Side-chain edits in a minibinder against a gamma-glutamylcyclotransferase family protein

The binder covers a surface of helices, loops and a little strand on a gamma-glutamylcyclotransferase family protein from Streptomycetaceae. Aromatic, aliphatic and charged side chains lie there among several glycines.

Target sequence: MQTTDRQLPVFVYGTLRSGQGNYRHILAGHTTSERPAVLHGYKLLDSGVPFAVTGEGHRVVGEVMDVESSTWAEVLYRLDGLEGYHGREDNSLYVRAVRRVELADGSEIDAYVYLASQSTLSGRWLTRAPEVPGGDWLAAHAA

The 65-residue starting binder: MSEEEREERREALEDFLRALGLAARRIATFIRIAREKGMSPEDAIEFMSDSFRLLGVLIRAYLNA

The two are predicted to dock like this:
Amino acid sequence: MQTTDRQLPVFVYGTLRSGQGNYRHILAGHTTSERPAVLHGYKLLDSGVPFAVTGEGHRVVGEVMDVESSTWAEVLYRLDGLEGYHGREDNSLYVRAVRRVELADGSEIDAYVYLASQSTLSGRWLTRAPEVPGGDWLAAHAA
Amino acid sequence: MSEEEREERREALEDFLRALGLAARRIATFIRIAREKGMSPEDAIEFMSDSFRLLGVLIRAYLNA
């Protein structure tokens, strides 16, 4: 449904965060705003890449990226490809969903979020993966 | 080997192959982007480095099953 997908901000929590490798190649130069944000009710698992999964009482620390309208379709296409979202749960690594995220001022907005797909949630390689402390990928991987 | 054990081995292999296929598709996407942007091989490898870590996780999980 990519041709009819409405534009929303994108919540990122791993290598797409500001200053990280995938940010540099996919988002840099295409954002009008980058704001700290939190996704409540989810936790991060570390399987070499971060996966957000449901976790009552947990949170994921990340950033909301507002993308320029002129490049939105291209950026979304590249994000879906990078995250392995191919329109179906059974053939995707992550799925793109809409969730409420909390900004620093306490307000909430709708954003796209890439979450672990059902097919990845069925694998022990993910379900036995360690939790990322505090749901903060950058803090956990800061050397 | 019992029929139950044979079915469990088949399911474990199928789960691994499915996850491997998804990781490979991700790598293919990263390679396409790297080529479009004219990245050096070293930059491209770093760009894909998390996918390589994922492959290691999948391999370790399967071999320890």

At the start, the binder's helix 1 runs from target S122 and W125, past L93, H86 and L82, to R78 and H25. Helix 2 meets target H25, the S47 to V49 loop and W125. All structures and changes in binding described here are computed predictions, with nothing measured in a laboratory. Each mutant is made from the best design so far, called the working design, and compared with it.

1. Q: What do R25M and R26K, neighbours in helix 1, do together?
A: They are predicted to impair binding. Methionine still touches target H86 and N91 but cannot make the arginine's hydrogen bonds to them, while lysine keeps the bond to the target's L82 backbone. The lost bonds may be the cost, though neither edit is tested alone.

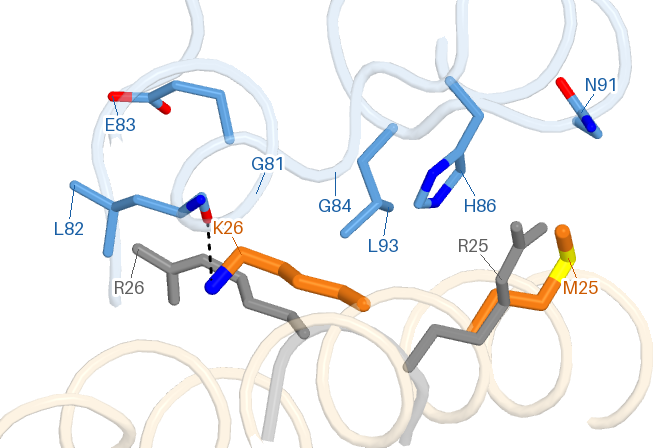
R25M and R26K near target L82, H86 and N91, with old side chains gray, new ones orange and target residues blue. In every panel, a dashed line is a polar contact in that particular model; the discussion ignores those that don't recur across predictions.

2. Q: How does R26L in helix 1 fare with M39Y in the connecting loop?
A: Predicted affinity falls sharply. Binder R26 hydrogen-bonds to the target's L82 backbone, which a leucine side chain cannot do, and binder M39 rests against target H25. The mutant cannot be placed reliably, so its own contacts are unknown.

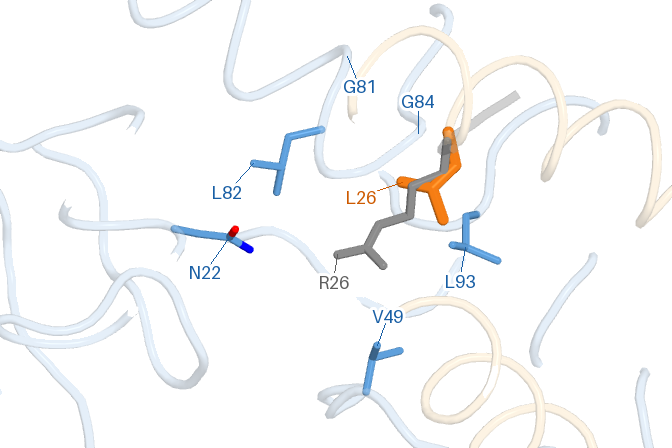
R26L with target G81, L82 and L93.

3. Q: What follows from T29Q in helix 1?
A: The ranking is about the same. Glutamine lies against target G81 just as threonine does, and its longer side chain finds no hydrogen bond there. The edit is not kept.

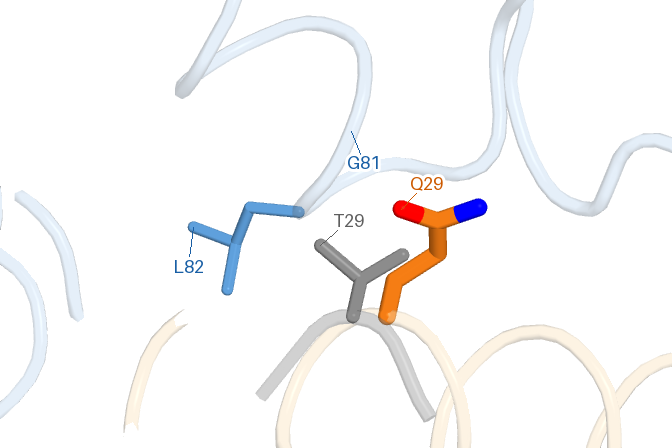
T29Q beside target G81 and L82.

4. Q: What happens with L22I in helix 1 and L58A in helix 2?
A: The mutant ranks far lower, with no dependable binding geometry. In the working design, L22 sits against target N91, S92 and L93, and L58 against target W125. Altered branching at the first site or lost hydrophobic bulk at the second could be responsible.

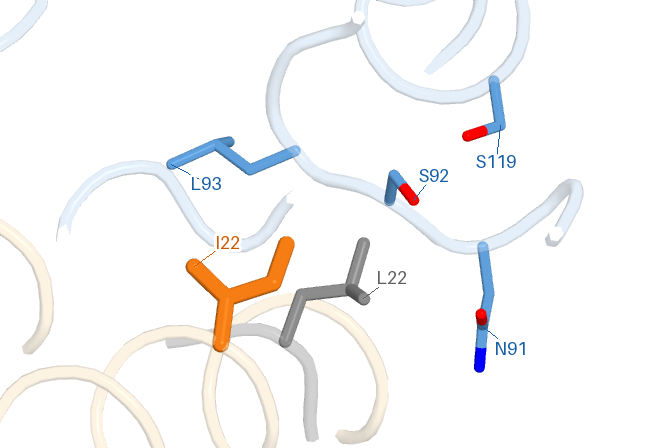
L22I near target N91, S92 and L93.

5. Q: How does L22N alone compare?
A: Predicted binding is essentially unchanged, and leucine stays. Asparagine still reaches target N91 and L93, though not S92, suggesting that this loop does not require a hydrophobic partner here.

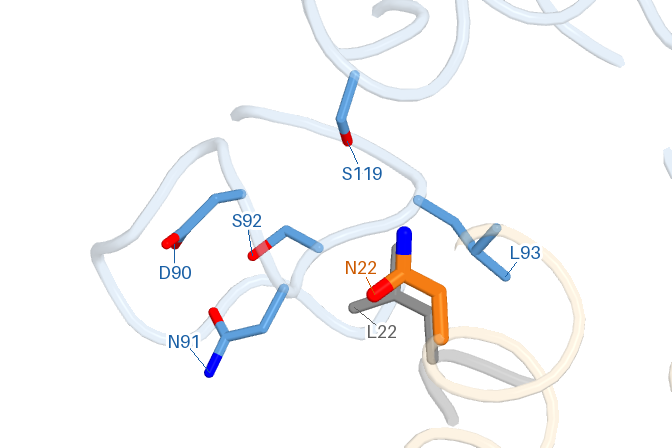
L22N alongside target D90, N91, S92 and L93.

6. Q: What is the effect of T29S in helix 1?
A: The modelled interface improves, and T29S enters the working design. Serine keeps the contact with target G81 and adds a hydrogen bond to its backbone. Glycine leaves the main chain accessible, and a hydroxyl without threonine's methyl group may turn toward it more easily. Elsewhere, binder R26 gains a salt bridge with target E83, while binder E36 loses one with target R78.

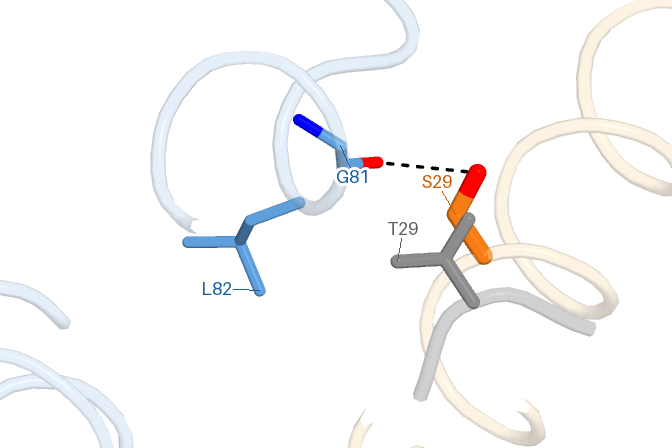
T29S next to target G81 and L82.

7. Q: Where does a mutant with A19E in helix 1 and V57L in helix 2 rank?
A: It ranks far lower. Binder A19 lies against target W125, and binder V57 against target S47. A charge beside the indole ring or extra bulk beside the serine might be unfavorable, but the mutant's placement is too uncertain to tell.

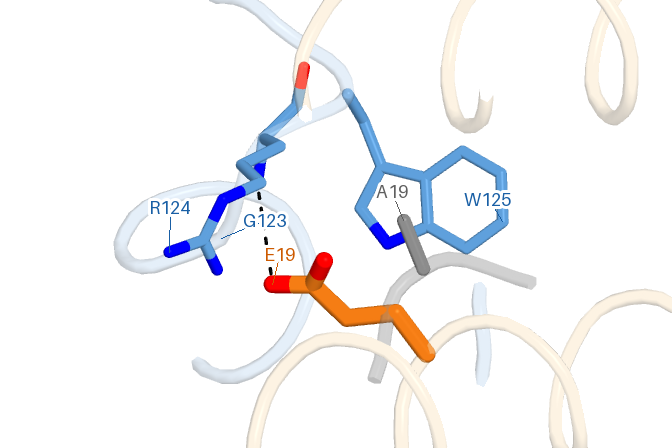
A19E near target G123, R124 and W125.

8. Q: What does L58P do in helix 2?
A: It is predicted to impair binding severely, leaving no trustworthy model of the complex. The leucine contacts target W125. Proline has less reach and also breaks helical hydrogen bonding, so the damage may involve both packing and helix shape.

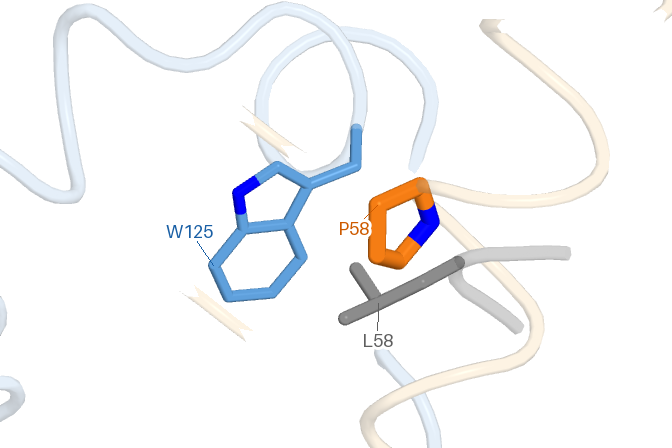
L58P with target W125.

9. Q: How do R25W in helix 1 and F47Y in helix 2 fare?
A: This mutant is predicted to bind more weakly. Binder position 25 trades target N91 for H86. The tyrosine keeps target H25, touches G21 and hydrogen-bonds to R24, but leaves L82, and binder R26 loses its salt bridge with target E83. The losses apparently outweigh the gains, though neither edit can be singled out.

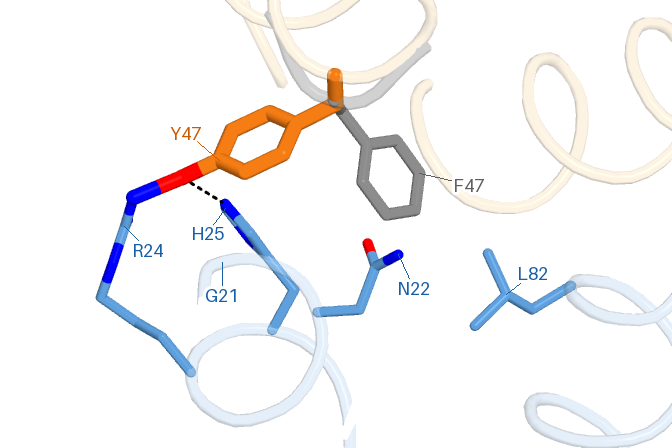
F47Y among target G21, R24, H25 and L82.

10. Q: What comes of L54K in helix 2?
A: The modelled interface deteriorates greatly, and no reliable bound arrangement emerges. The leucine nestles against target L93 and W125, a nonpolar setting where burying lysine's charge is probably costly.

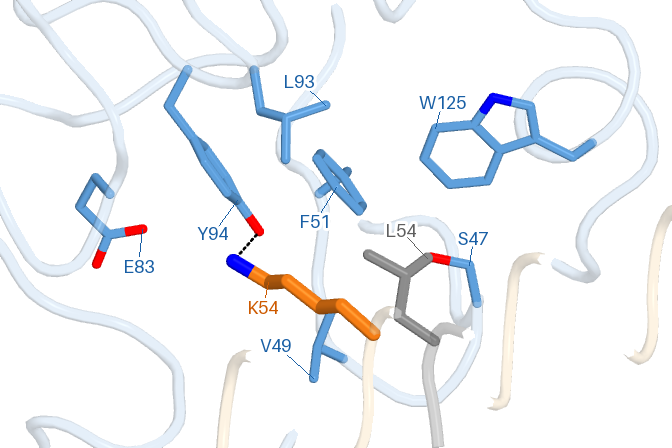
L54K near target V49, F51, L93 and W125.

11. Q: And what of L54S at the same position?
A: Predicted affinity again falls steeply, with the binder's placement unresolved. Serine is uncharged, so charge cannot explain both results. The likelier common cause is the loss of leucine's hydrophobic contact with target L93 and W125.

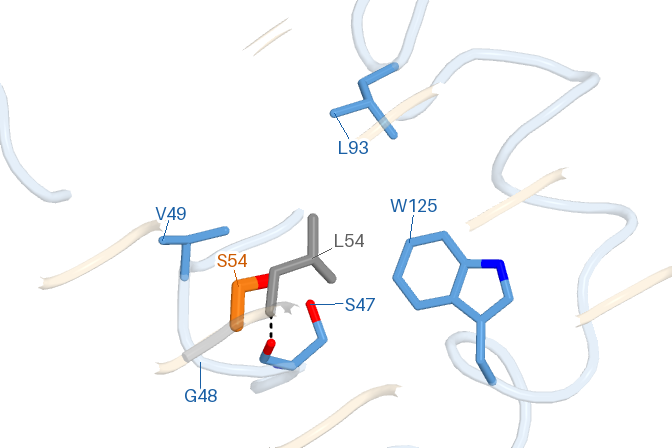
L54S with target V49, L93 and W125.

12. Q: What happens when A23L in helix 1 accompanies D50G in helix 2?
A: The pair is predicted to improve binding, and both edits are carried forward. Binder position 23, previously without a steady contact, now grazes target L93. The aspartate rests on target V49, whereas glycine only brushes G48 and V49. Removing a charge from beside valine might help, but such faint contacts do not explain the gain or assign it to either edit.

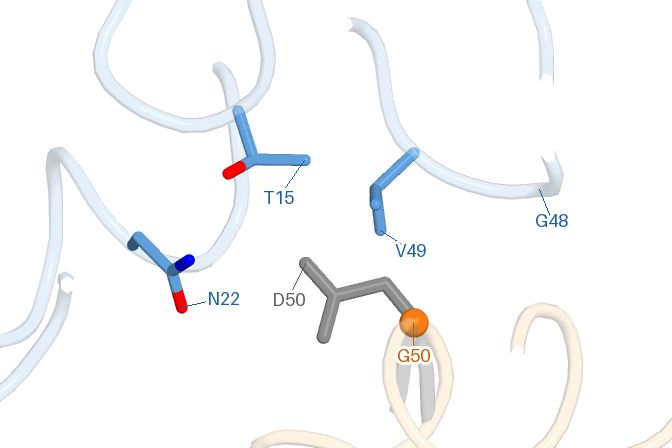
D50G near target T15, N22, G48 and V49.

13. Q: How does F30Q in helix 1 change the picture?
A: Predicted affinity rises greatly, and F30Q joins the working design. Phenylalanine only leans on target L82, while glutamine keeps that contact and hydrogen-bonds to the L82 backbone. Binder R26 also gains a bond to the target's E83 backbone. An amide probably suits this spot because it can satisfy main-chain polarity that a phenyl ring cannot.

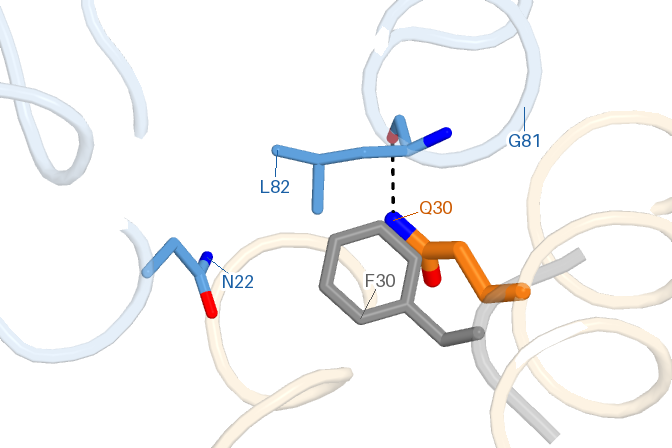
F30Q beside target N22, G81 and L82.

14. Q: What do A19S in helix 1 and D43E in helix 2 yield?
A: The ranking hardly moves, and neither edit is kept. Serine stays against target W125 and adds a hydrogen bond to it. Glutamate touches target H25 more lightly than aspartate does, and binder E46 loses a salt bridge with target R24. Gains and losses may cancel.

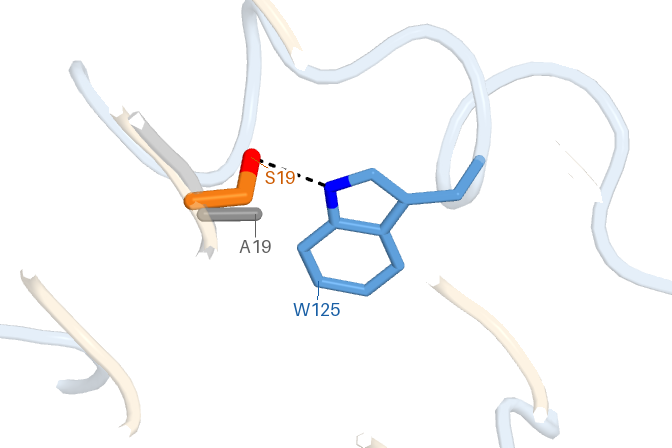
A19S next to target W125.

15. Q: What is the result of G56A in helix 2?
A: Predicted affinity stays about level, so glycine remains. Neither residue has a steady contact with the target, which fits the outcome. A hydrogen bond appears between binder R32 and target Y77 without evident benefit.

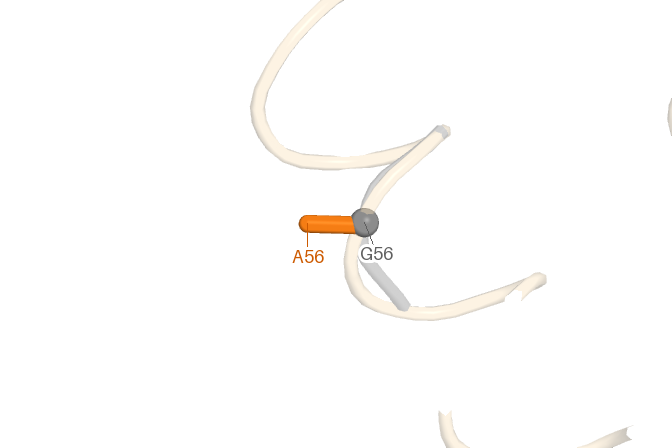
G56A, with no target residue close enough to draw.

16. Q: How do R18L and E36D, both in helix 1, compare with the working design?
A: The mutant ranks about the same and is not adopted. Leucine gives up the arginine's hydrogen bond to target S122 and only skims S119 and S122. The shorter aspartate loses the glutamate's hydrogen bond and packing with target Y77. These contacts appear to contribute little.

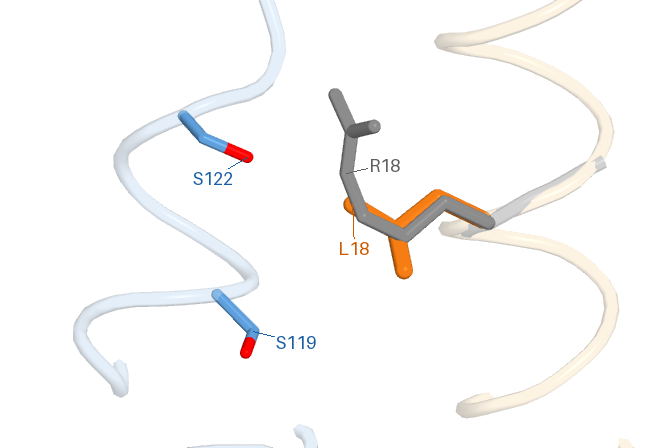
R18L near target S119 and S122.

The best design overall is mutant 13, which carries A23L, T29S, F30Q and D50G. It ranks far higher than the start, and its interface is predicted with confidence.

Final sequence: MSEEEREERREALEDFLRALGLLARRIASQIRIAREKGMSPEDAIEFMSGSFRLLGVLIRAYLNA

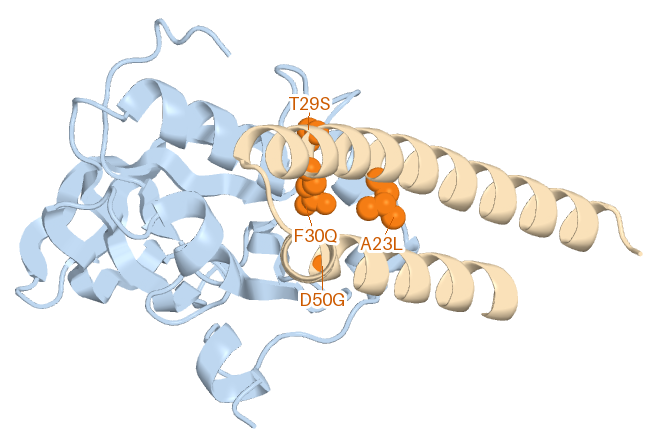
The whole final complex, with the target pale blue, the binder pale orange and side chains that differ from the start as orange spheres.

Against this target, the predictions favor polar side chains facing the target's G81 to E83 backbone: a small hydroxyl at binder position 29 and, most strongly, a glutamine at 30. Binder R26 bonds to the same stretch and pairs with target E83. Both mutants replacing it rank lower, although each carries a second edit.

Around target L93 and W125, the predictions favor hydrophobic packing, with leucine at binder position 54 and, less cleanly established, at 58. Paired edits also hint at keeping binder position 19 small, arginine at 25, and phenylalanine at 47, where it meets target H25, I26 and L82. Binder positions 18, 36 and 56 tolerate the changes tried, and 22 accepts asparagine. The clearest things to avoid are a charged or small polar residue at binder position 54 and a proline at 58.